# Fitting a nanobody to a deoxynucleoside kinase domain

One tyrosine in a helix of the target meets all three binding loops, or CDRs, of this nanobody. The target is a deoxynucleoside kinase domain-containing protein from the Bacteroidota/Chlorobiota group.

Target sequence: MYIAIAGNIGSGKTSLTGILAERTGARAYYEDSDNPYIGDFYEDMNRWSFNLQIYFLGQRIREAAAILSEGADLIQDRTIYEDAYIFASNLHGLGLMSSRDFDTYMKIFDLATGLIRKPDLLIYLKASVPTLVKQIKKRGRAYEASIQEGYLEQLNRKYEEWINNIYQGEVMTIDVDTVNFIENPSLLDGVVARIAEFKTRGR

Starting nanobody: QLQLVESGGGLVQAGGSMRLSCAASGTLDIPAMGWHRQAPGKQRELVAYIDRKGTNYDDSVKGRFTISRDNTKNTVYLQMNSLKVEDTAVYYCAAFRYVDVVIIYWGQGTQVTVSS

Computed backbone of the complex, before any changes:
């Protein structure tokens, strides 16, 4: 079974990945954020933004190839879909990636998603901006503490558009405003039970 | 906390000039800064930015606008010359940081109005 977790900055993706992996016996797959083009991107953002995003896309394709060849149960933190619809789309919308480069990126992404195993279940962490701000202040990294509410709202709109209007797979939504699984992991008992039920039906 | 404080907006006649400035305060390292603008009824769009290599401009302002940065004051400037009515917008200072997604920090915005 291949489960993927998606959500905005501060939604608790990494925590959920760890908790669910421990409770289900699945292997947790945390993304490595190392990218050899980050320094080049800061030197000349328009010149290197395509290289930066293509490197991450290549990492996602490599991961997907490993998932296709292995029978292990997996819980993955971050998806190839977020790389395209949130991250690369955001660079393009901010004027940091040309339309020509973005169009080429999306063509490669579309081909890749046709050749890889899709998640059997996508868990979407839905959170209001106030909840995201609260969680970032409590557990976020220093640079996240300065993230403005308006920007978190813009990212939320991109996630909602992707989840509601573009993604066609099986989605389970967890409302983080009411389900604080970090402070009370027993709130995930129902989620764990639904995952177990999904696995028996997906056989 | 990072704060961006803009100054320099206002009313100007077409063909005139105006200079905007934006000071960044806080302890966060800021590799790139720039300006976006939002005209009434339109989406916010890039005007210019400055990264470590140099300056970048939207085609609509190239040759008329000049962006510069004083790294010792952590301040970015936008010199706007040969202003047109179409340049009327709220101008937002922006600071950029990349980790695994671009994180953008906005100023409050300053109104620039170009009258015919």
């Amino acid at each position: 079974m291949y489960i993927a977790i998606a959500g905005n900055i501060g939604s608790g993706k990494t925590s959920l990945t760890g908790i669910l992996a421990e409770r289900t016996g699945a292997r947790a797959y945390y993304e490595d954020s190392d990218n050899p083009y980050i320094g080049d991107f800061y030197e000349d953002m328009n010149r290197w933004s395509f290289n930066l995003q293509i490197y991450f896309l290549g990492q996602r394709i490599r991961e997907a190839a490993a998932i296709l060849s292995e029978g292990a149960d997996l819980i993955q933190d971050r998806t190839i879909y977020e790389d395209a619809y949130i991250f690369a789309s955001n660079l393009h919308g901010l004027g940091l990636m040309s339309s020509r480069d973005f169009d080429t990126y999306m063509k490669i992404f579309d081909l890749a998603t046709g050749l890889i195993r899709k998640p059997d279940l996508l868990i979407y962490l839905k959170a209001s901006v106030p909840t995201l701000v609260k969680q970032i202040k409590k557990r976020g990294r220093a640079y996240e503490a300065s993230i403005q509410e308006g920007y978190l709202e813009q990212l939320n709109r991109k996630y909602e558009e992707w989840i509601n209007n573009i993604y066609q797979g099986e989605v389970m939504t967890i409302d983080v405003d009411t389900v604080n699984f970090i402070e009370n992991p027993s709130l995930l008992d129902g989620v764990v039970a639904r995952i177990a039920e999904f696995k028996t039906r997906g056989r | 906390q990072l704060q961006l404080v803009e100054s320099g907006g206002g009313l100007v006649q077409a063909g005139g000039s105006m200079r905007l400035s934006c000071a960044a305060s806080g302890t966060l390292d800021i590799p790139a800064m720039g300006w976006h603008r939002q005209a009434p009824g339109k989406q916010r769009e890039l005007v210019a930015y400055i990264d470590r290599k140099g300056t970048n401009y939207d085609d609509s302002v190239k040759g008329r606008f000049t962006i510069s940065r004083d790294n010792t004051k952590n301040t970015v400037y936008l010199q706007m010359n040969s202003l047109k009515v179409e340049d009327t917008a709220v101008y937002y200072c922006a600071a950029f940081r990349y980790v695994d997604v671009v994180i953008i920090y906005w100023g409050q915005g300053t109104q620039v109005t170009v009258s015919s």

That tyrosine is target Y42. Numbering runs sequentially along each chain, with no antibody scheme. All mutations are in the binder, and each variant is compared with the parent sequence, the best design up to that point. The structures are computed, and the verdicts on binding describe predicted interface quality that no experiment has tested.

## G54R

Binder G54, in CDR2, has no lasting contact with the target. Is G54R expected to increase affinity?

No; a decrease is expected, and no reliable bound arrangement emerges. Glycine allows backbone shapes that other residues resist, so arginine may distort the loop.

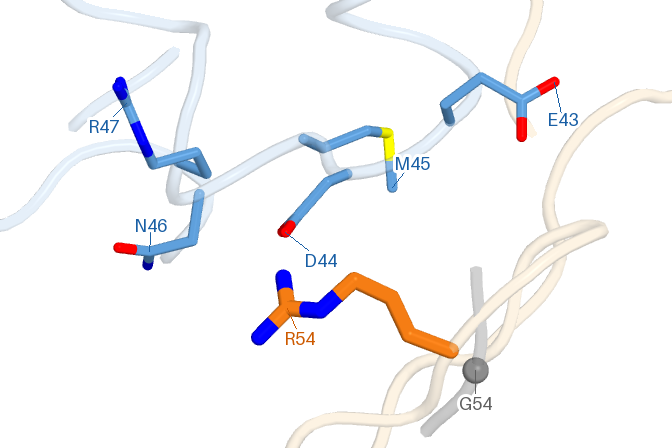
G54R overlaid on the parent pose near target E43 to R47, with the old side chain gray, the new one orange and target residues blue. The close-ups each come from a single predicted structure, whose polar contacts are dashed; only those that persist from model to model count as bonds in the text.

## Y49K + R97L

Binder Y49, in CDR2, rests against target M45 and L96 and hydrogen-bonds to the N46 backbone. Binder R97, in CDR3, only grazes target Y42 and Y143. Would this variant hurt the binder's grip?

Yes, it is predicted to weaken binding greatly. The complex is too uncertain to show new contacts, and either mutation could be responsible.

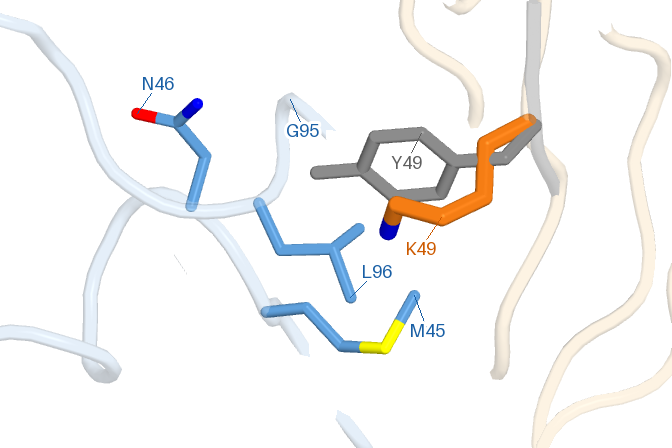
Y49K overlaid on the parent pose beside target M45, N46, G95 and L96.

## D51N + Y98L

Binder D51, in CDR2, touches target E43 and M45 and hydrogen-bonds to the M45 backbone, close to the like charge of D44. Binder Y98, in CDR3, nestles among target I38, F41, Y42, L52 and F56, hydrogen-bonding to Q53 and, through its backbone, to Y42. Is the effect on affinity positive, negative, or null?

Negative, by prediction, with no dependable placement of the binder. Leucine can neither bond to target Q53 nor fill as much space, which may outweigh any relief of repulsion from D51N.

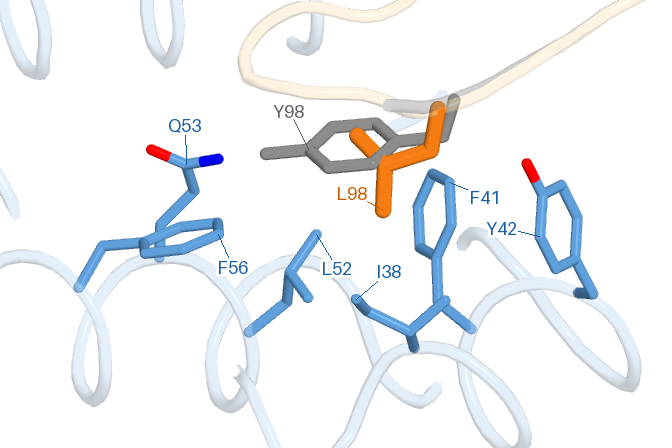
Y98L among target I38, F41, Y42, L52, Q53 and F56.

## K53V + R97E

Binder K53, in CDR2, forms a salt bridge with target D44 and a main-chain hydrogen bond with E43, while binder R97 lies at the fringe of the interface. Is this pair expected to raise affinity?

No; a large decrease is expected, and the binding mode is unresolved. Removing positive charges and adding a negative one plausibly suits this acidic stretch of the target poorly.

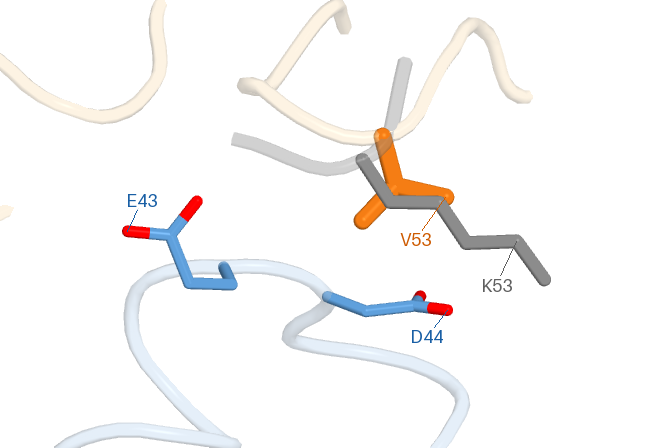
K53V beside target E43 and D44.

## Y49K + D51N

Binder Y49 and D51 both lean on target M45 and bond to the backbone there or just beside it. Would changing them together loosen the grip?

Yes, modelled binding is much weaker, with no trustworthy complex. Disturbing two neighbors of target M45 at once may unseat CDR2, though their shares cannot be separated.

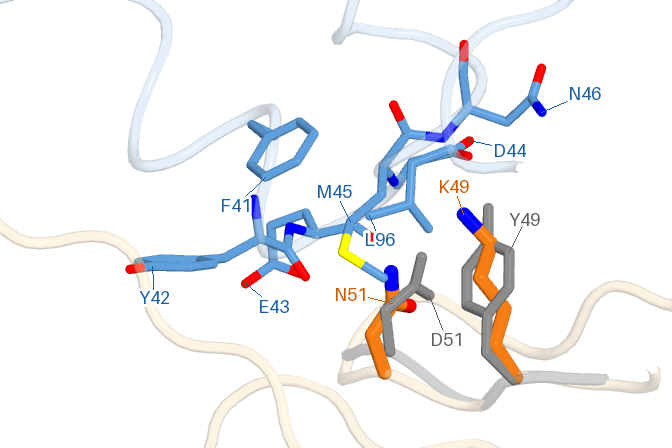
Y49K + D51N overlaid on the parent pose near target F41 to N46 and L96.

## Y98E + Y105N

Binder Y98 occupies the greasy pocket beside target Y42. Binder Y105, later in CDR3, touches target S146 and hydrogen-bonds to the Y143 backbone. Is the effect of replacing both positive, negative, or null?

The computed effect is negative, and the new side chains cannot be placed with confidence. Burying glutamate among hydrophobic residues is probably costly, although Y105N may contribute.

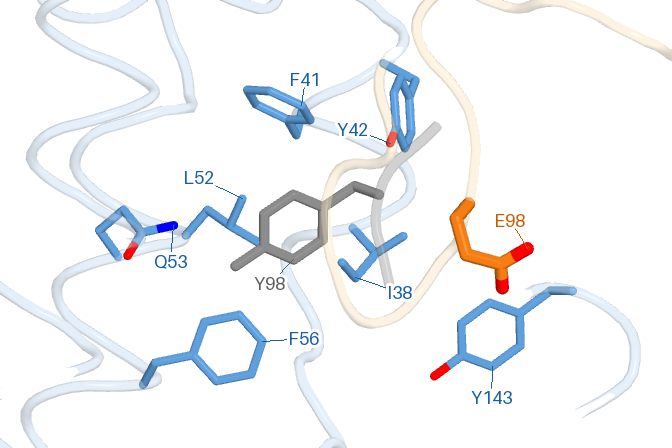
Y98E with target I38, F41, Y42, L52, Q53, F56 and Y143.

## R52E

Binder R52, in CDR2, lies against target Y42 and E43, and its backbone hydrogen-bonds to that of Y42. Is R52E expected to increase affinity?

No; a steep drop is expected, and no convincing complex forms. Here one mutation suffices, probably because it brings a negative charge toward target E43 and D44.

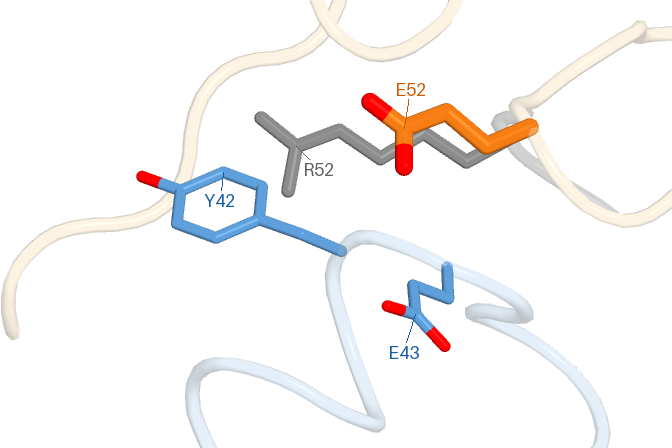
R52E beside target Y42 and E43.

## R52K + R97D

Binder R52 presses on target Y42 and E43, whereas binder R97 just brushes target Y42 and Y143. Would this variant hurt binding?

Yes, severely, according to a prediction that leaves the binder's position unsettled. Lysine keeps the charge at position 52, so suspicion falls on the reversal at 97, but the shape of R52 could matter too.

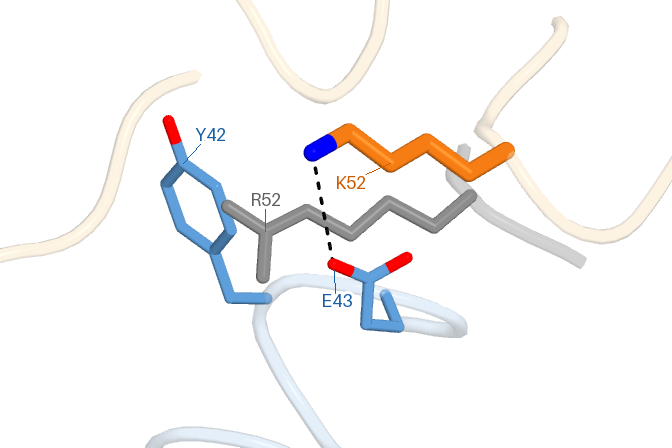
R52K beside target Y42 and E43.

## D51Y + R97F

Binder D51 bonds to the backbone of target M45, and binder R97 makes only glancing contact. Is the effect of two aromatic replacements positive, negative, or null?

Strongly negative in the prediction, with no clear docking. Tyrosine may crowd the space that aspartate fits. Every variant lacking R97 fares much worse, hinting at a role in loop shape or charge, but that residue is never changed alone.

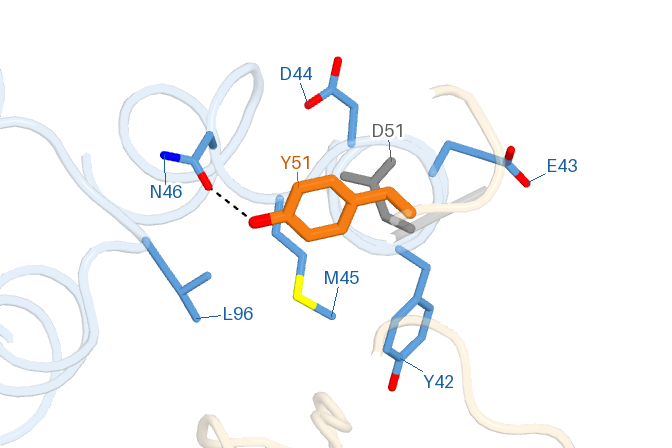
D51Y near target Y42 to N46 and L96.

## Y49K + K53G

Binder Y49 covers target M45 and L96, and binder K53 pairs with target D44. Is this variant expected to increase affinity?

No; essentially no change is expected, and the parent sequence stays. Binder K49 hydrogen-bonds to target N46 and still touches L96. Binder G53 loses the salt bridge but keeps the main-chain bond to target E43. Elsewhere, binder F96 and I103 gain contacts with target M45 and Y151, respectively.

Lysine's long chain and polar tip can apparently stand in for tyrosine here, so the earlier losses with Y49K probably depend on the accompanying mutations.

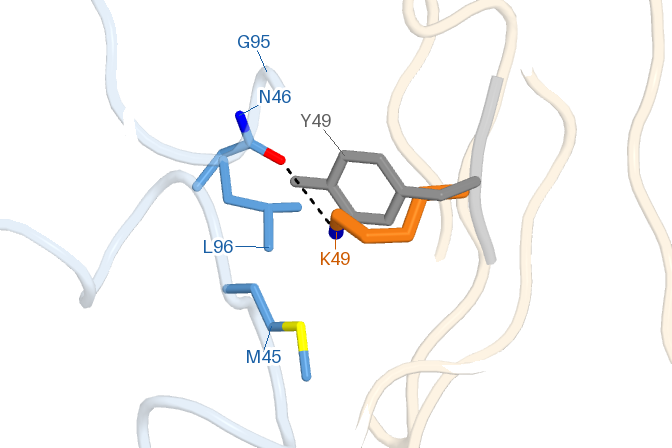
Y49K beside target M45, N46, G95 and L96.

## L28I + V102L

Binder L28, in CDR1, touches target Y143. Binder V102, in CDR3, sits against target F41 and L91, with its backbone hydrogen-bonded to Y151. Would these mutations hurt the grip?

No, they are predicted to improve it, and this variant becomes the parent sequence. Binder L102 contacts target L91 and L96 and keeps the Y151 bond, while binder I28 merely skims target S146. Binder D100 trades its salt bridge with target R78 for one with R141 and bonds to Y143. Binder F96 gains target M45, and binder L2 loses its bond to target S146.

The longer leucine may fill the hydrophobic patch better, but neither mutation is tested alone.

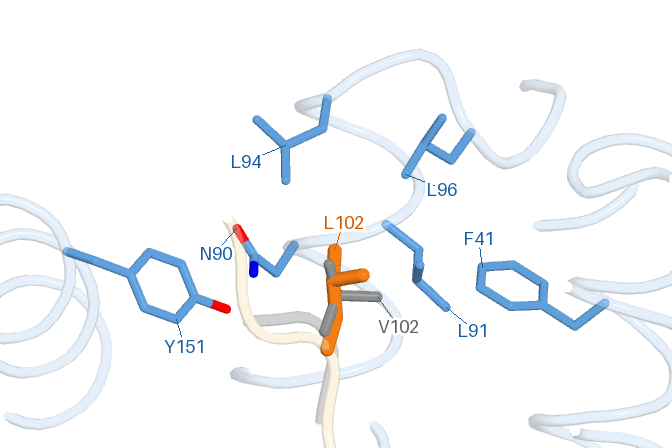
V102L among target F41, N90, L91, L94, L96 and Y151.

## G54R + L102V

Binder G54 has no regular partner, while binder L102 lies against target L91 and L96. Is the effect of adding arginine and restoring valine positive, negative, or null?

Negative, with a large predicted loss and no credible complex. G54R is already unfavorable in the starting design, and shortening residue 102 may compound that by removing packing.

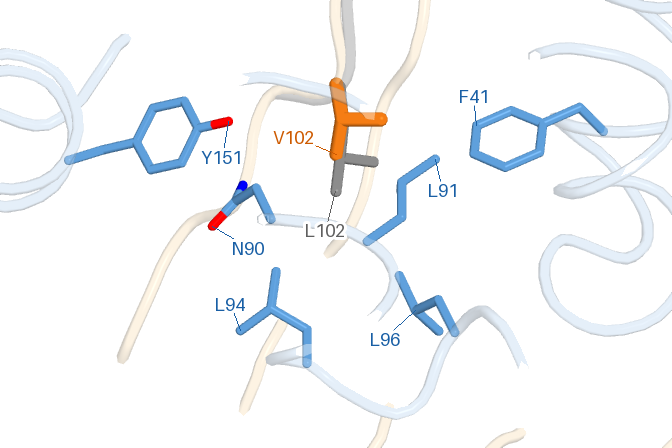
L102V among target F41, N90, L91, L94, L96 and Y151.

## P31W + Y98S

Binder P31, in CDR1, rests on target Y42, and binder Y98 fills the adjoining pocket. Is this pair expected to strengthen binding?

No; a large decrease is expected, and the interface is too uncertain to read. Serine would leave the pocket mostly empty, and tryptophan may crowd target Y42. Either could explain the loss.

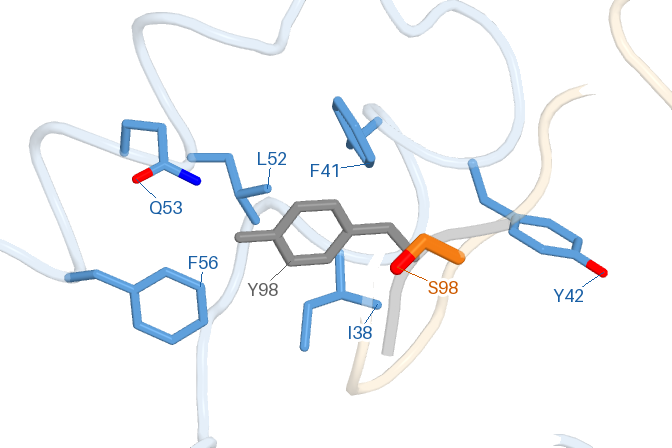
Y98S among target I38, F41, Y42, L52, Q53 and F56.

## I104V

Binder I104, in CDR3, touches target L94 and Y151. Would trimming it by one carbon hurt the grip?

No, predicted binding improves greatly, and I104V joins the parent sequence. Valine touches the same target residues. Elsewhere, binder D51 gains packing against target M45, and binder I103 loses contact with target Y143. A smaller side chain may let the loop settle better, but the contacts do not explain so large a gain.

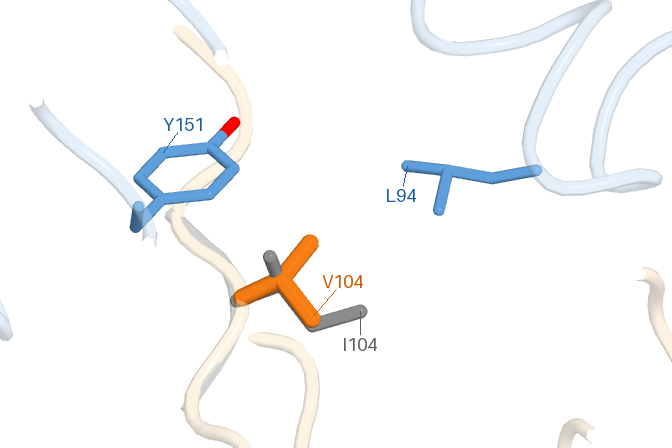
I104V beside target L94 and Y151.

## R52Y

Binder R52 still lies along target Y42 and E43, sharing a backbone hydrogen bond with Y42. Is the effect of tyrosine here positive, negative, or null?

Negative, as modelled, so arginine stays. Binder Y52 preserves those contacts, though binder D51 loses its packing against target M45. As with R52E, the likely cost is losing a positive charge near an acidic surface.

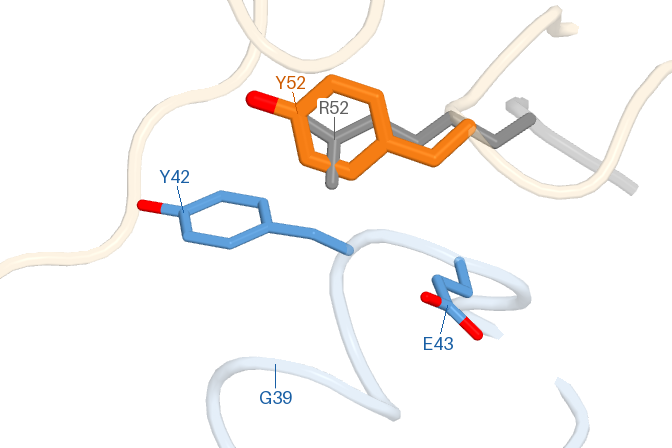
R52Y beside target G39, Y42 and E43.

## D100I + V104T

In the current parent sequence, binder D100 of CDR3 touches target S33, sits near the like charge of E31 and bonds through its backbone to R78. Binder V104 meets target L94 and Y151. Is this variant expected to increase affinity?

No; a sharp decrease is expected, with no well-defined bound state. Isoleucine removes a charge near target R78, and threonine puts a hydroxyl into a hydrophobic contact. Either mismatch may be the cause.

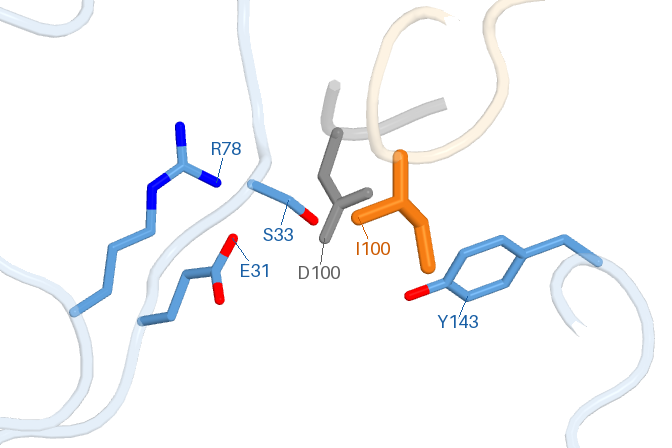
D100I overlaid on the parent pose near target E31, S33, R78 and Y143.

## L28I + V102L + I104V

The best design carries these three mutations. Its predicted binding is far better than that of the start, and its interface is modelled with moderate confidence.

Final sequence: QLQLVESGGGLVQAGGSMRLSCAASGTIDIPAMGWHRQAPGKQRELVAYIDRKGTNYDDSVKGRFTISRDNTKNTVYLQMNSLKVEDTAVYYCAAFRYVDVLIVYWGQGTQVTVSS

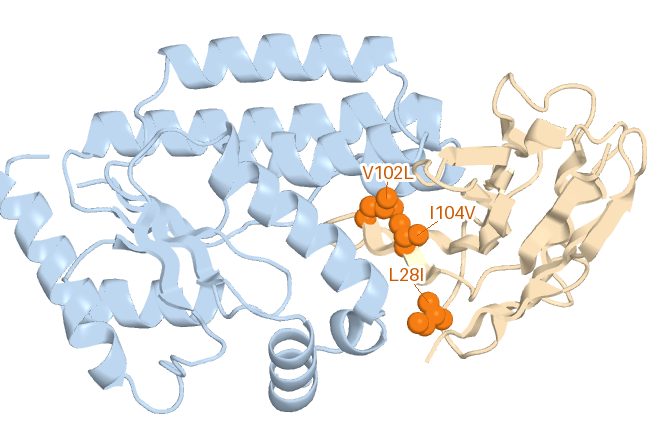
The whole final complex, with the target pale blue, the binder pale orange and the side chains from L28I + V102L + I104V as orange spheres.

## What the target wants from a binder

The predictions favor a CDR3 whose hydrophobic side chains are closely sized to the surface around target L91, L94, L96 and Y151. Valine at binder position 104 is the one gain traced to a single mutation, while leucine at 102 is favored in company with I28. Binder Y98 suits the pocket beside target Y42, offering a ring for its walls and a hydroxyl for Q53. Every variant replacing it fares worse, though each carries a second mutation.

In CDR2, the predictions favor arginine at 52, near target E43 and D44, and glycine at 54. Binder positions 49 and 53 look more forgiving, at least as the pair K49 and G53. Paired mutations give weaker grounds for keeping binder P31, D51, R97, D100 and Y105.

The changes to avoid are a negative charge facing the target's acidic stretch, arginine at binder position 54 and, more tentatively, a small or charged residue at 98 or a polar one at 104.